Q: The target is a two-component sensor histidine kinase from Planctomycetota.

Target sequence: MSHHFIGQDNDPPLAILVETLASPMLVAHPAPVCLEVDMDAALRLPADQASFCQLIESLIRQALIEMPEGGELTITGCQTNTGIEIELADTGAAVDQRACKLPMIAAALSAELNWQDCPQGGGAVTVKFPHYQVAKRRAA

Starting nanobody, numbered sequentially: QVQLQESGGGLVQAGGSLRLSCAVSGIIFSLYAIYWYRQAPGKQRELVAIISIQGIIDYADSAKGRFTISRDNTKNTVYLQMDNLKPEDTAVYYCNARTPTDQYWGQGTQVTVSS

The predicted pose of the binder on its target:
Amino acid sequence: MSHHFIGQDNDPPLAILVETLASPMLVAHPAPVCLEVDMDAALRLPADQASFCQLIESLIRQALIEMPEGGELTITGCQTNTGIEIELADTGAAVDQRACKLPMIAAALSAELNWQDCPQGGGAVTVKFPHYQVAKRRAA
Amino acid sequence: QVQLQESGGGLVQAGGSLRLSCAVSGIIFSLYAIYWYRQAPGKQRELVAIISIQGIIDYADSAKGRFTISRDNTKNTVYLQMDNLKPEDTAVYYCNARTPTDQYWGQGTQVTVSS
């Protein structure tokens, strides 16, 4: 028996959703990867949950492939004037040594992806989600 | 088999306090965010509080300042400390363990606040 509330008032904070998606994947990885999630507690889902999680899961898998001996995964998020932007940064190989596969679900979400090298080594993918209404509130 | 067992409910006078517990078994507790919901008769279930895997906490406006959620991963238990209780807090309180793909509900514990 489950009751489900759909809408902004009952949506989990985006940070919590991302944390609960990533944590079991990192635990399952053969080598230790530290997770950091850094985003405003007021951020909410930029798309339907199943599609969002499918996209983010695909990107986490790509990052983990690049960290066979472990490392760090940092997931950040912010509100921009055109939507929500999420970045997954890892300590793996340089971007030009990766496949950098565009997940098929990205087109369905109208999500724009961009891979860049990290200044300290490793790579990052930035995901921009267009035009999702976000109720911006300060955490209390 | 997964079990969420709430306890600690009961009858209390307005202004009083209760501590609810939710004991969890059958899952890897440390990989689940835990939610407290409540449902009063004739009303929709509403979120009360959330505690994440790493301790990020969020409260509904009605609970903020009066309720405190915490978790103890060594005991696979989440707590809801409810202070300064009001008659409008009367409800069945449910814990819910959640990942993006899975969720499990407890059976609920009744909290009744008399005026």

A: All structures and binding effects here are computed predictions, with nothing measured experimentally.

Q: What do the nanobody mutations L31G and I50L do? Leu31 in CDR1 rests on the target's Ser23, and Ile50 in CDR2 on its Pro13 and Ile16.

A: Predicted binding is much weaker, and the starting design remains the incumbent. No reliable binding pose emerges. Glycine removes a packing side chain and leucine moves a branch point, so either could spoil the fit.

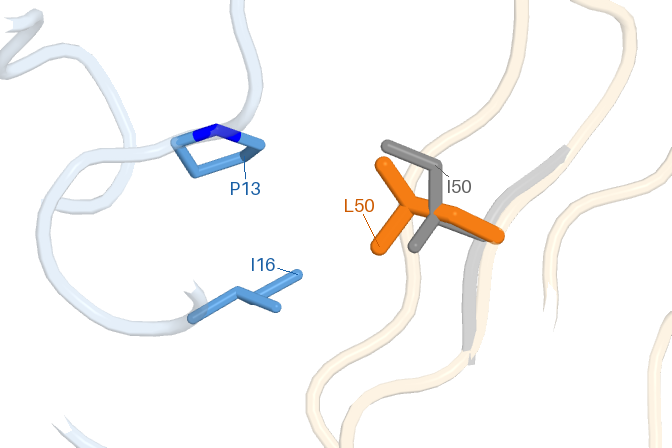
I50L overlaid on the earlier pose near target Pro13 and Ile16, with the old side chain gray, the new one orange and target residues blue. In every panel, a dashed line is a polar contact in that particular model; the text follows the consensus of the predictions, so the two can differ.

Q: What about I50Y with T99Q? Ile50 lies against the target's Pro13 and Ile16, while Thr99 in CDR3 grazes its Thr20.

A: This variant is predicted to bind far more weakly and is dropped. Its placement is uncertain. Both failed pairs replace Ile50, hinting that this spot needs isoleucine's shape as well as its hydrophobicity.

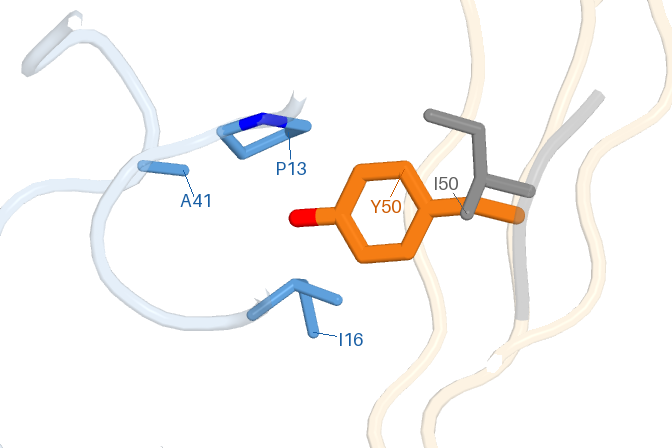
I50Y beside target Pro13, Ile16 and Ala41.

Q: And A33P with P100L? Ala33 in CDR1 brushes the target's Ile16 and Thr20. Pro100 in CDR3 contacts its Leu17, Thr20, Leu21 and Cys53, with a backbone hydrogen bond to Gln49.

A: Predicted binding is stronger, making this the incumbent. The pose shifts: Pro33 settles on Thr20, and Leu100 keeps Leu21 as its main partner. The nanobody's Ile56 gains target Ala15, while its Ile53 loses Thr20. Nonpolar side chains may seat well along this helix, though neither mutation can be credited alone.

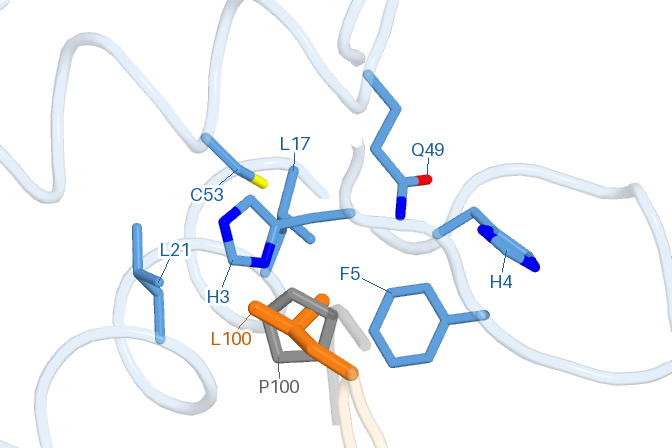
P100L among target residues including Leu17, Leu21, Gln49 and Cys53.

Q: How do I53P and D58F fare in CDR2? Ile53 contacts the target's Glu19 and makes a backbone hydrogen bond with it. Asp58 sits on target Pro13.

A: The design is predicted to bind more tightly, and both mutations are kept. Pro53 only skims Glu19, and Phe58 lies on Pro13. The nanobody's Leu31 regains target Ser23, while its Ser52 loses Ile16. An aromatic ring suits proline's nonpolar surface, which may outweigh the lost hydrogen bond.

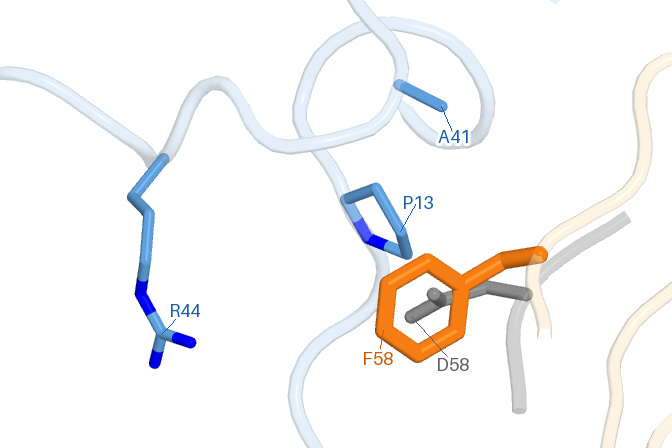
D58F near target Pro13, Ala41 and Arg44.

Q: What happens with L31F and L100N? In the incumbent, Leu31 touches the target's Ser23 and Pro24, and Leu100 its Thr20, Leu21 and Cys53.

A: Much weaker predicted binding rules the pair out. The model finds no convincing pose. Asparagine puts a polar amide against a largely nonpolar patch, and phenylalanine may be too bulky at position 31.

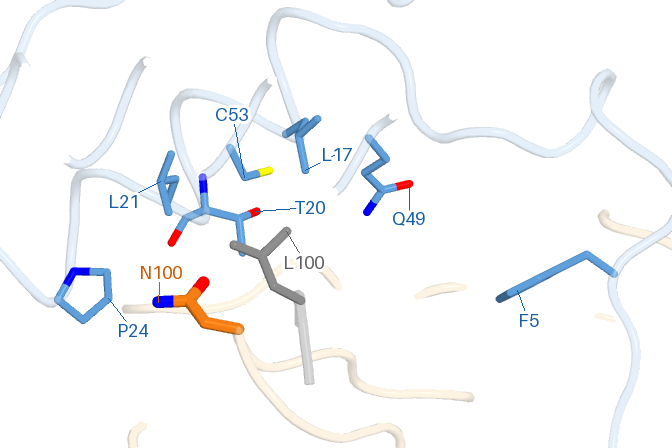
L100N with target residues including Thr20, Leu21 and Cys53.

Q: And I56Q with T101I? Ile56 in CDR2 nestles against the target's Ala15, Ile16 and Val37. Thr101 in CDR3 has no lasting contact.

A: Predicted binding is weaker, so the incumbent stays. Gln56 hydrogen-bonds to the backbone of Val37 but gives up the packing, and Ile101 finds no steady partner either. One hydrogen bond probably cannot repay the lost hydrophobic contact.

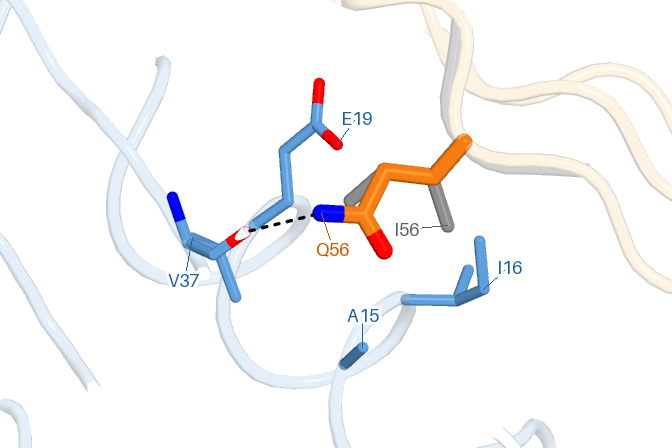
I56Q near target Ala15, Ile16, Glu19 and Val37.

Q: What do I50S and F58D do? Ile50 and Phe58 both lean on the target's Pro13, and Ile50 also meets its Ile16.

A: The variant is predicted to bind much more weakly and is set aside. No trustworthy pose results. Two small polar side chains probably strip the nonpolar cover from Pro13. Asp58 was tolerated earlier, which casts more suspicion on the loss of Ile50.

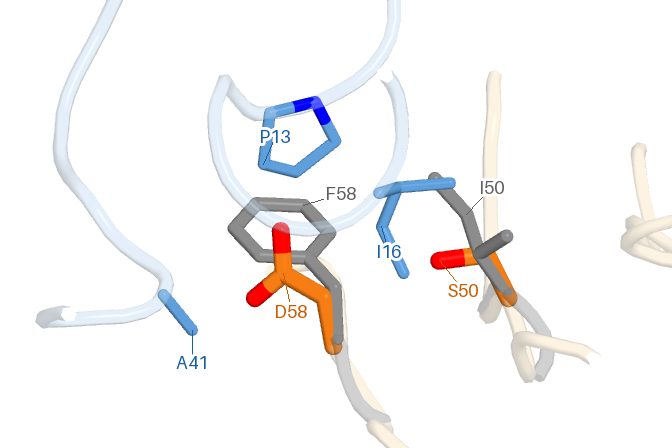
F58D and I50S overlaid on the earlier pose near target Pro13, Ile16 and Ala41.

Q: How about R98F and L100A in CDR3? Arg98 lightly touches the target's Asn10 and Thr20, while Leu100 covers its Thr20, Leu21 and Cys53.

A: Predicted binding is far weaker, leaving the incumbent in place. The complex cannot be modelled with confidence. Alanine is probably too small to cover the Leu21 patch, though swapping a flexible, charged arginine for a rigid ring could also matter.

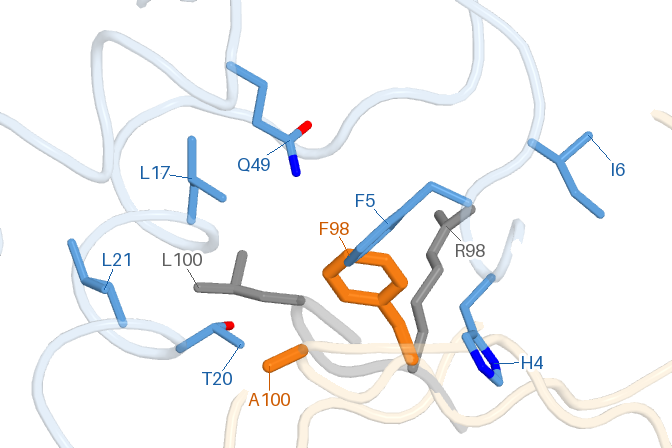
R98F and L100A overlaid on the earlier pose near target residues including Phe5, Thr20 and Leu21.

Q: And Q54R with I56N? Gln54 in CDR2 lies against the target's Glu19 and shares a backbone hydrogen bond with it. Ile56 contacts target Ala15, Ile16 and Val37.

A: This pair is predicted to bind far more weakly and is discarded. Arg54 keeps the Glu19 contacts, reaches target Leu35 and hydrogen-bonds to its backbone. Asn56 trades its packing for a hydrogen bond to Glu19. As with Gln56, new polar contacts seem a poor substitute for isoleucine's hydrophobic fit.

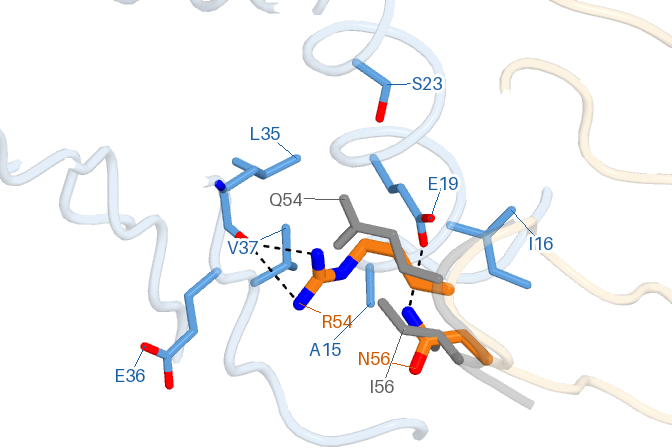
Q54R and I56N among target residues including Ile16, Glu19, Leu35 and Val37.

Q: What about P33N and Q103E? Pro33 rests on the target's Ile16 and Thr20, and Gln103 in CDR3 has no steady partner.

A: With predicted binding much weaker, the pair is not kept. The pose is unresolved. Pro33 is the one at the interface, so a polar amide beside Ile16 is the likelier problem.

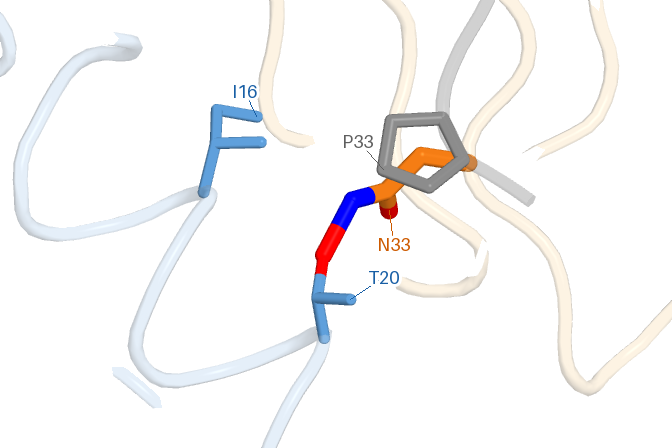
P33N beside target Ile16 and Thr20.

Q: How does Q54L fare with Q103E? Gln54 has its packing and backbone hydrogen bond with the target's Glu19, while Gln103 makes no lasting contact.

A: Predicted binding is stronger, and this becomes the incumbent. Leu54 preserves the Glu19 contacts and extends to Leu35 and Val37 on a target strand, while Glu103 meets target Ile6. Leucine plausibly suits those hydrophobic neighbours, although the two mutations' shares are unknown. Glu103 is tolerated here, which points further to P33N in the previous round.

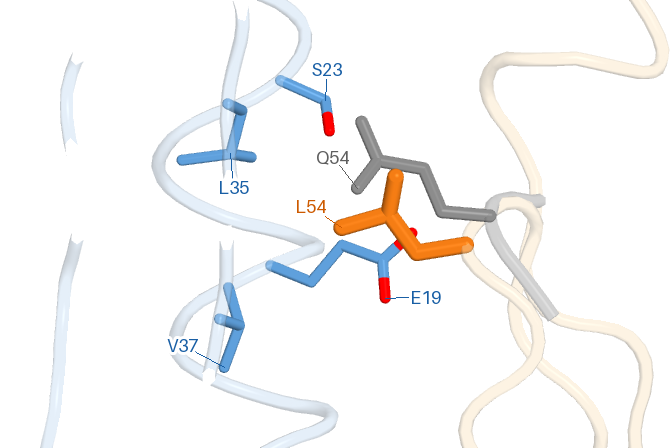
Q54L near target Glu19, Ser23, Leu35 and Val37.

Q: And S52R with I57L in CDR2? Ser52 hydrogen-bonds to the target's Glu19, and Ile57 just brushes its Ala41.

A: The variant is predicted to bind much more weakly, so the incumbent holds. No dependable pose appears. Arginine could in principle pair with glutamate, but it may be too long for a space where serine already reaches Glu19.

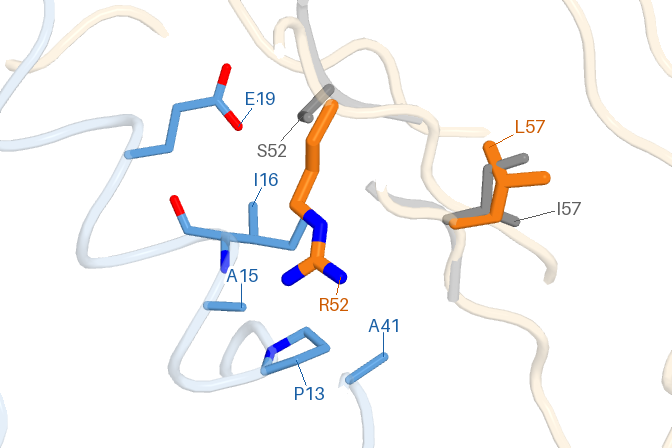
S52R and I57L overlaid on the earlier pose near target residues including Ile16, Glu19 and Ala41.

Q: What do Y35D and R98K do? Tyr35 in CDR1 grazes the target's Phe5, Pro12 and Ile16, and Arg98 lies on its Phe5.

A: Predicted binding is far weaker, and neither mutation is retained. Lys98 still contacts Phe5, but Asp35 has no steady partner. The nanobody's Pro33 and Ser52 gain target Thr20 and Ile16, respectively. These contacts hardly explain so large a loss. Perhaps a charge is costly where tyrosine bordered a nonpolar surface.

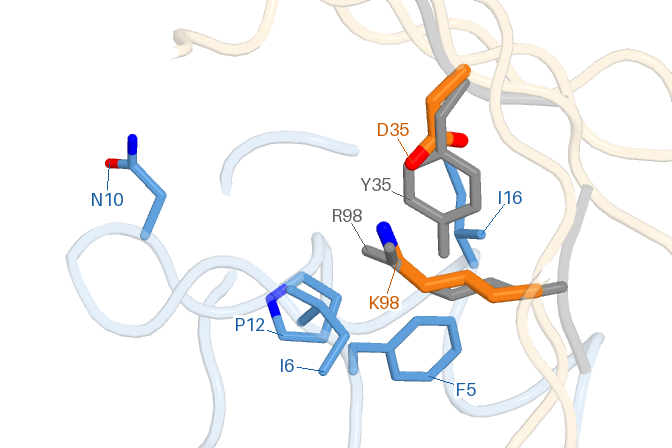
R98K and Y35D among target residues including Phe5, Pro12 and Ile16.

Q: How about P33V and L100Y? Pro33 sits on the target's Ile16, and Leu100 now touches its His3, Phe5, Thr20 and Leu21.

A: This design is predicted to bind much more weakly and is not carried forward. The pose shifts, leaving Val33 only skimming Ile16 and Thr20. Tyr100 hydrogen-bonds to His3 and contacts His3, Leu21 and Pro24, while the nanobody's Leu31 loses target Ser23. The larger ring may displace the nanobody, or valine may fit less snugly than proline.

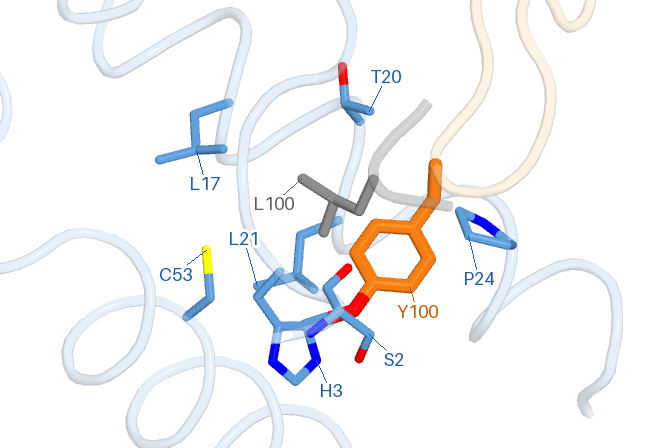
L100Y near target residues including His3, Thr20, Leu21 and Pro24.

Q: And P33M with L54I? Pro33 contacts the target's Ile16. Leu54 spans its Glu19, Leu35 and Val37, with a backbone hydrogen bond to Glu19.

A: Predicted binding is much weaker, so the incumbent stands. The model cannot place this variant reliably. Both replacements are hydrophobic, so shape is the likely issue: methionine may overfill position 33, and isoleucine branches closer to the backbone than leucine.

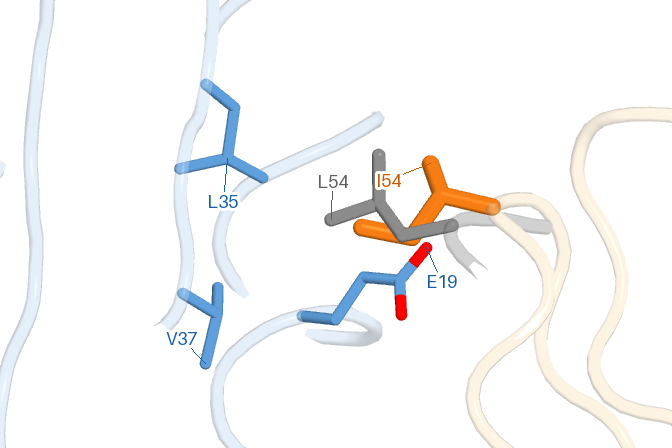
L54I beside target Glu19, Leu35 and Val37.

Q: Which design is best overall?

A: The one carrying A33P, I53P, Q54L, D58F, P100L and Q103E. It is predicted to bind far more tightly than the starting nanobody, with a confidently modelled interface.

Final sequence: QVQLQESGGGLVQAGGSLRLSCAVSGIIFSLYPIYWYRQAPGKQRELVAIISPLGIIFYADSAKGRFTISRDNTKNTVYLQMDNLKPEDTAVYYCNARTLTDEYWGQGTQVTVSS

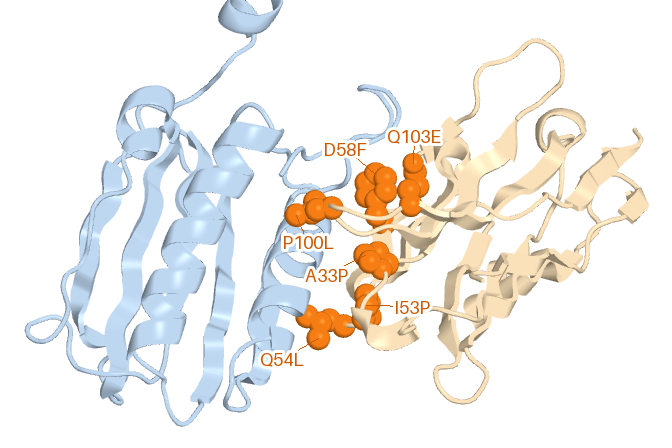
The whole final complex, with the target pale blue, the nanobody pale orange and side chains that differ from the start as orange spheres.

Q: What does this target want from a binder?

A: The predictions favor closely fitted nonpolar side chains along the target helix bearing Ile16 to Leu21 and on the surfaces beside it. In CDR2, Ile50 and Phe58 cover target Pro13, Ile50 and Ile56 meet Ile16, and Leu54 and Ile56 reach Val37. The target's Glu19 supplies a polar anchor, hydrogen-bonding with the small Ser52 and through a backbone bond with Leu54.

In CDR1, a compact proline at 33 sits on target Ile16 and Leu31 on Ser23, with Tyr35 best retained. In CDR3, a medium-sized hydrophobe, Leu100, covers target His3, Phe5, Thr20 and Leu21, while Arg98 and Glu103 rest on Phe5 and Ile6.

Since mutations come in pairs, preferences at single positions are inferences. The predictions argue against replacing Ile50, adding bulk at 33 or 52, putting a charge at 35, or making 100 polar, tiny or aromatic. They also disfavor trading the hydrophobic packing of Ile56 for a hydrogen bond.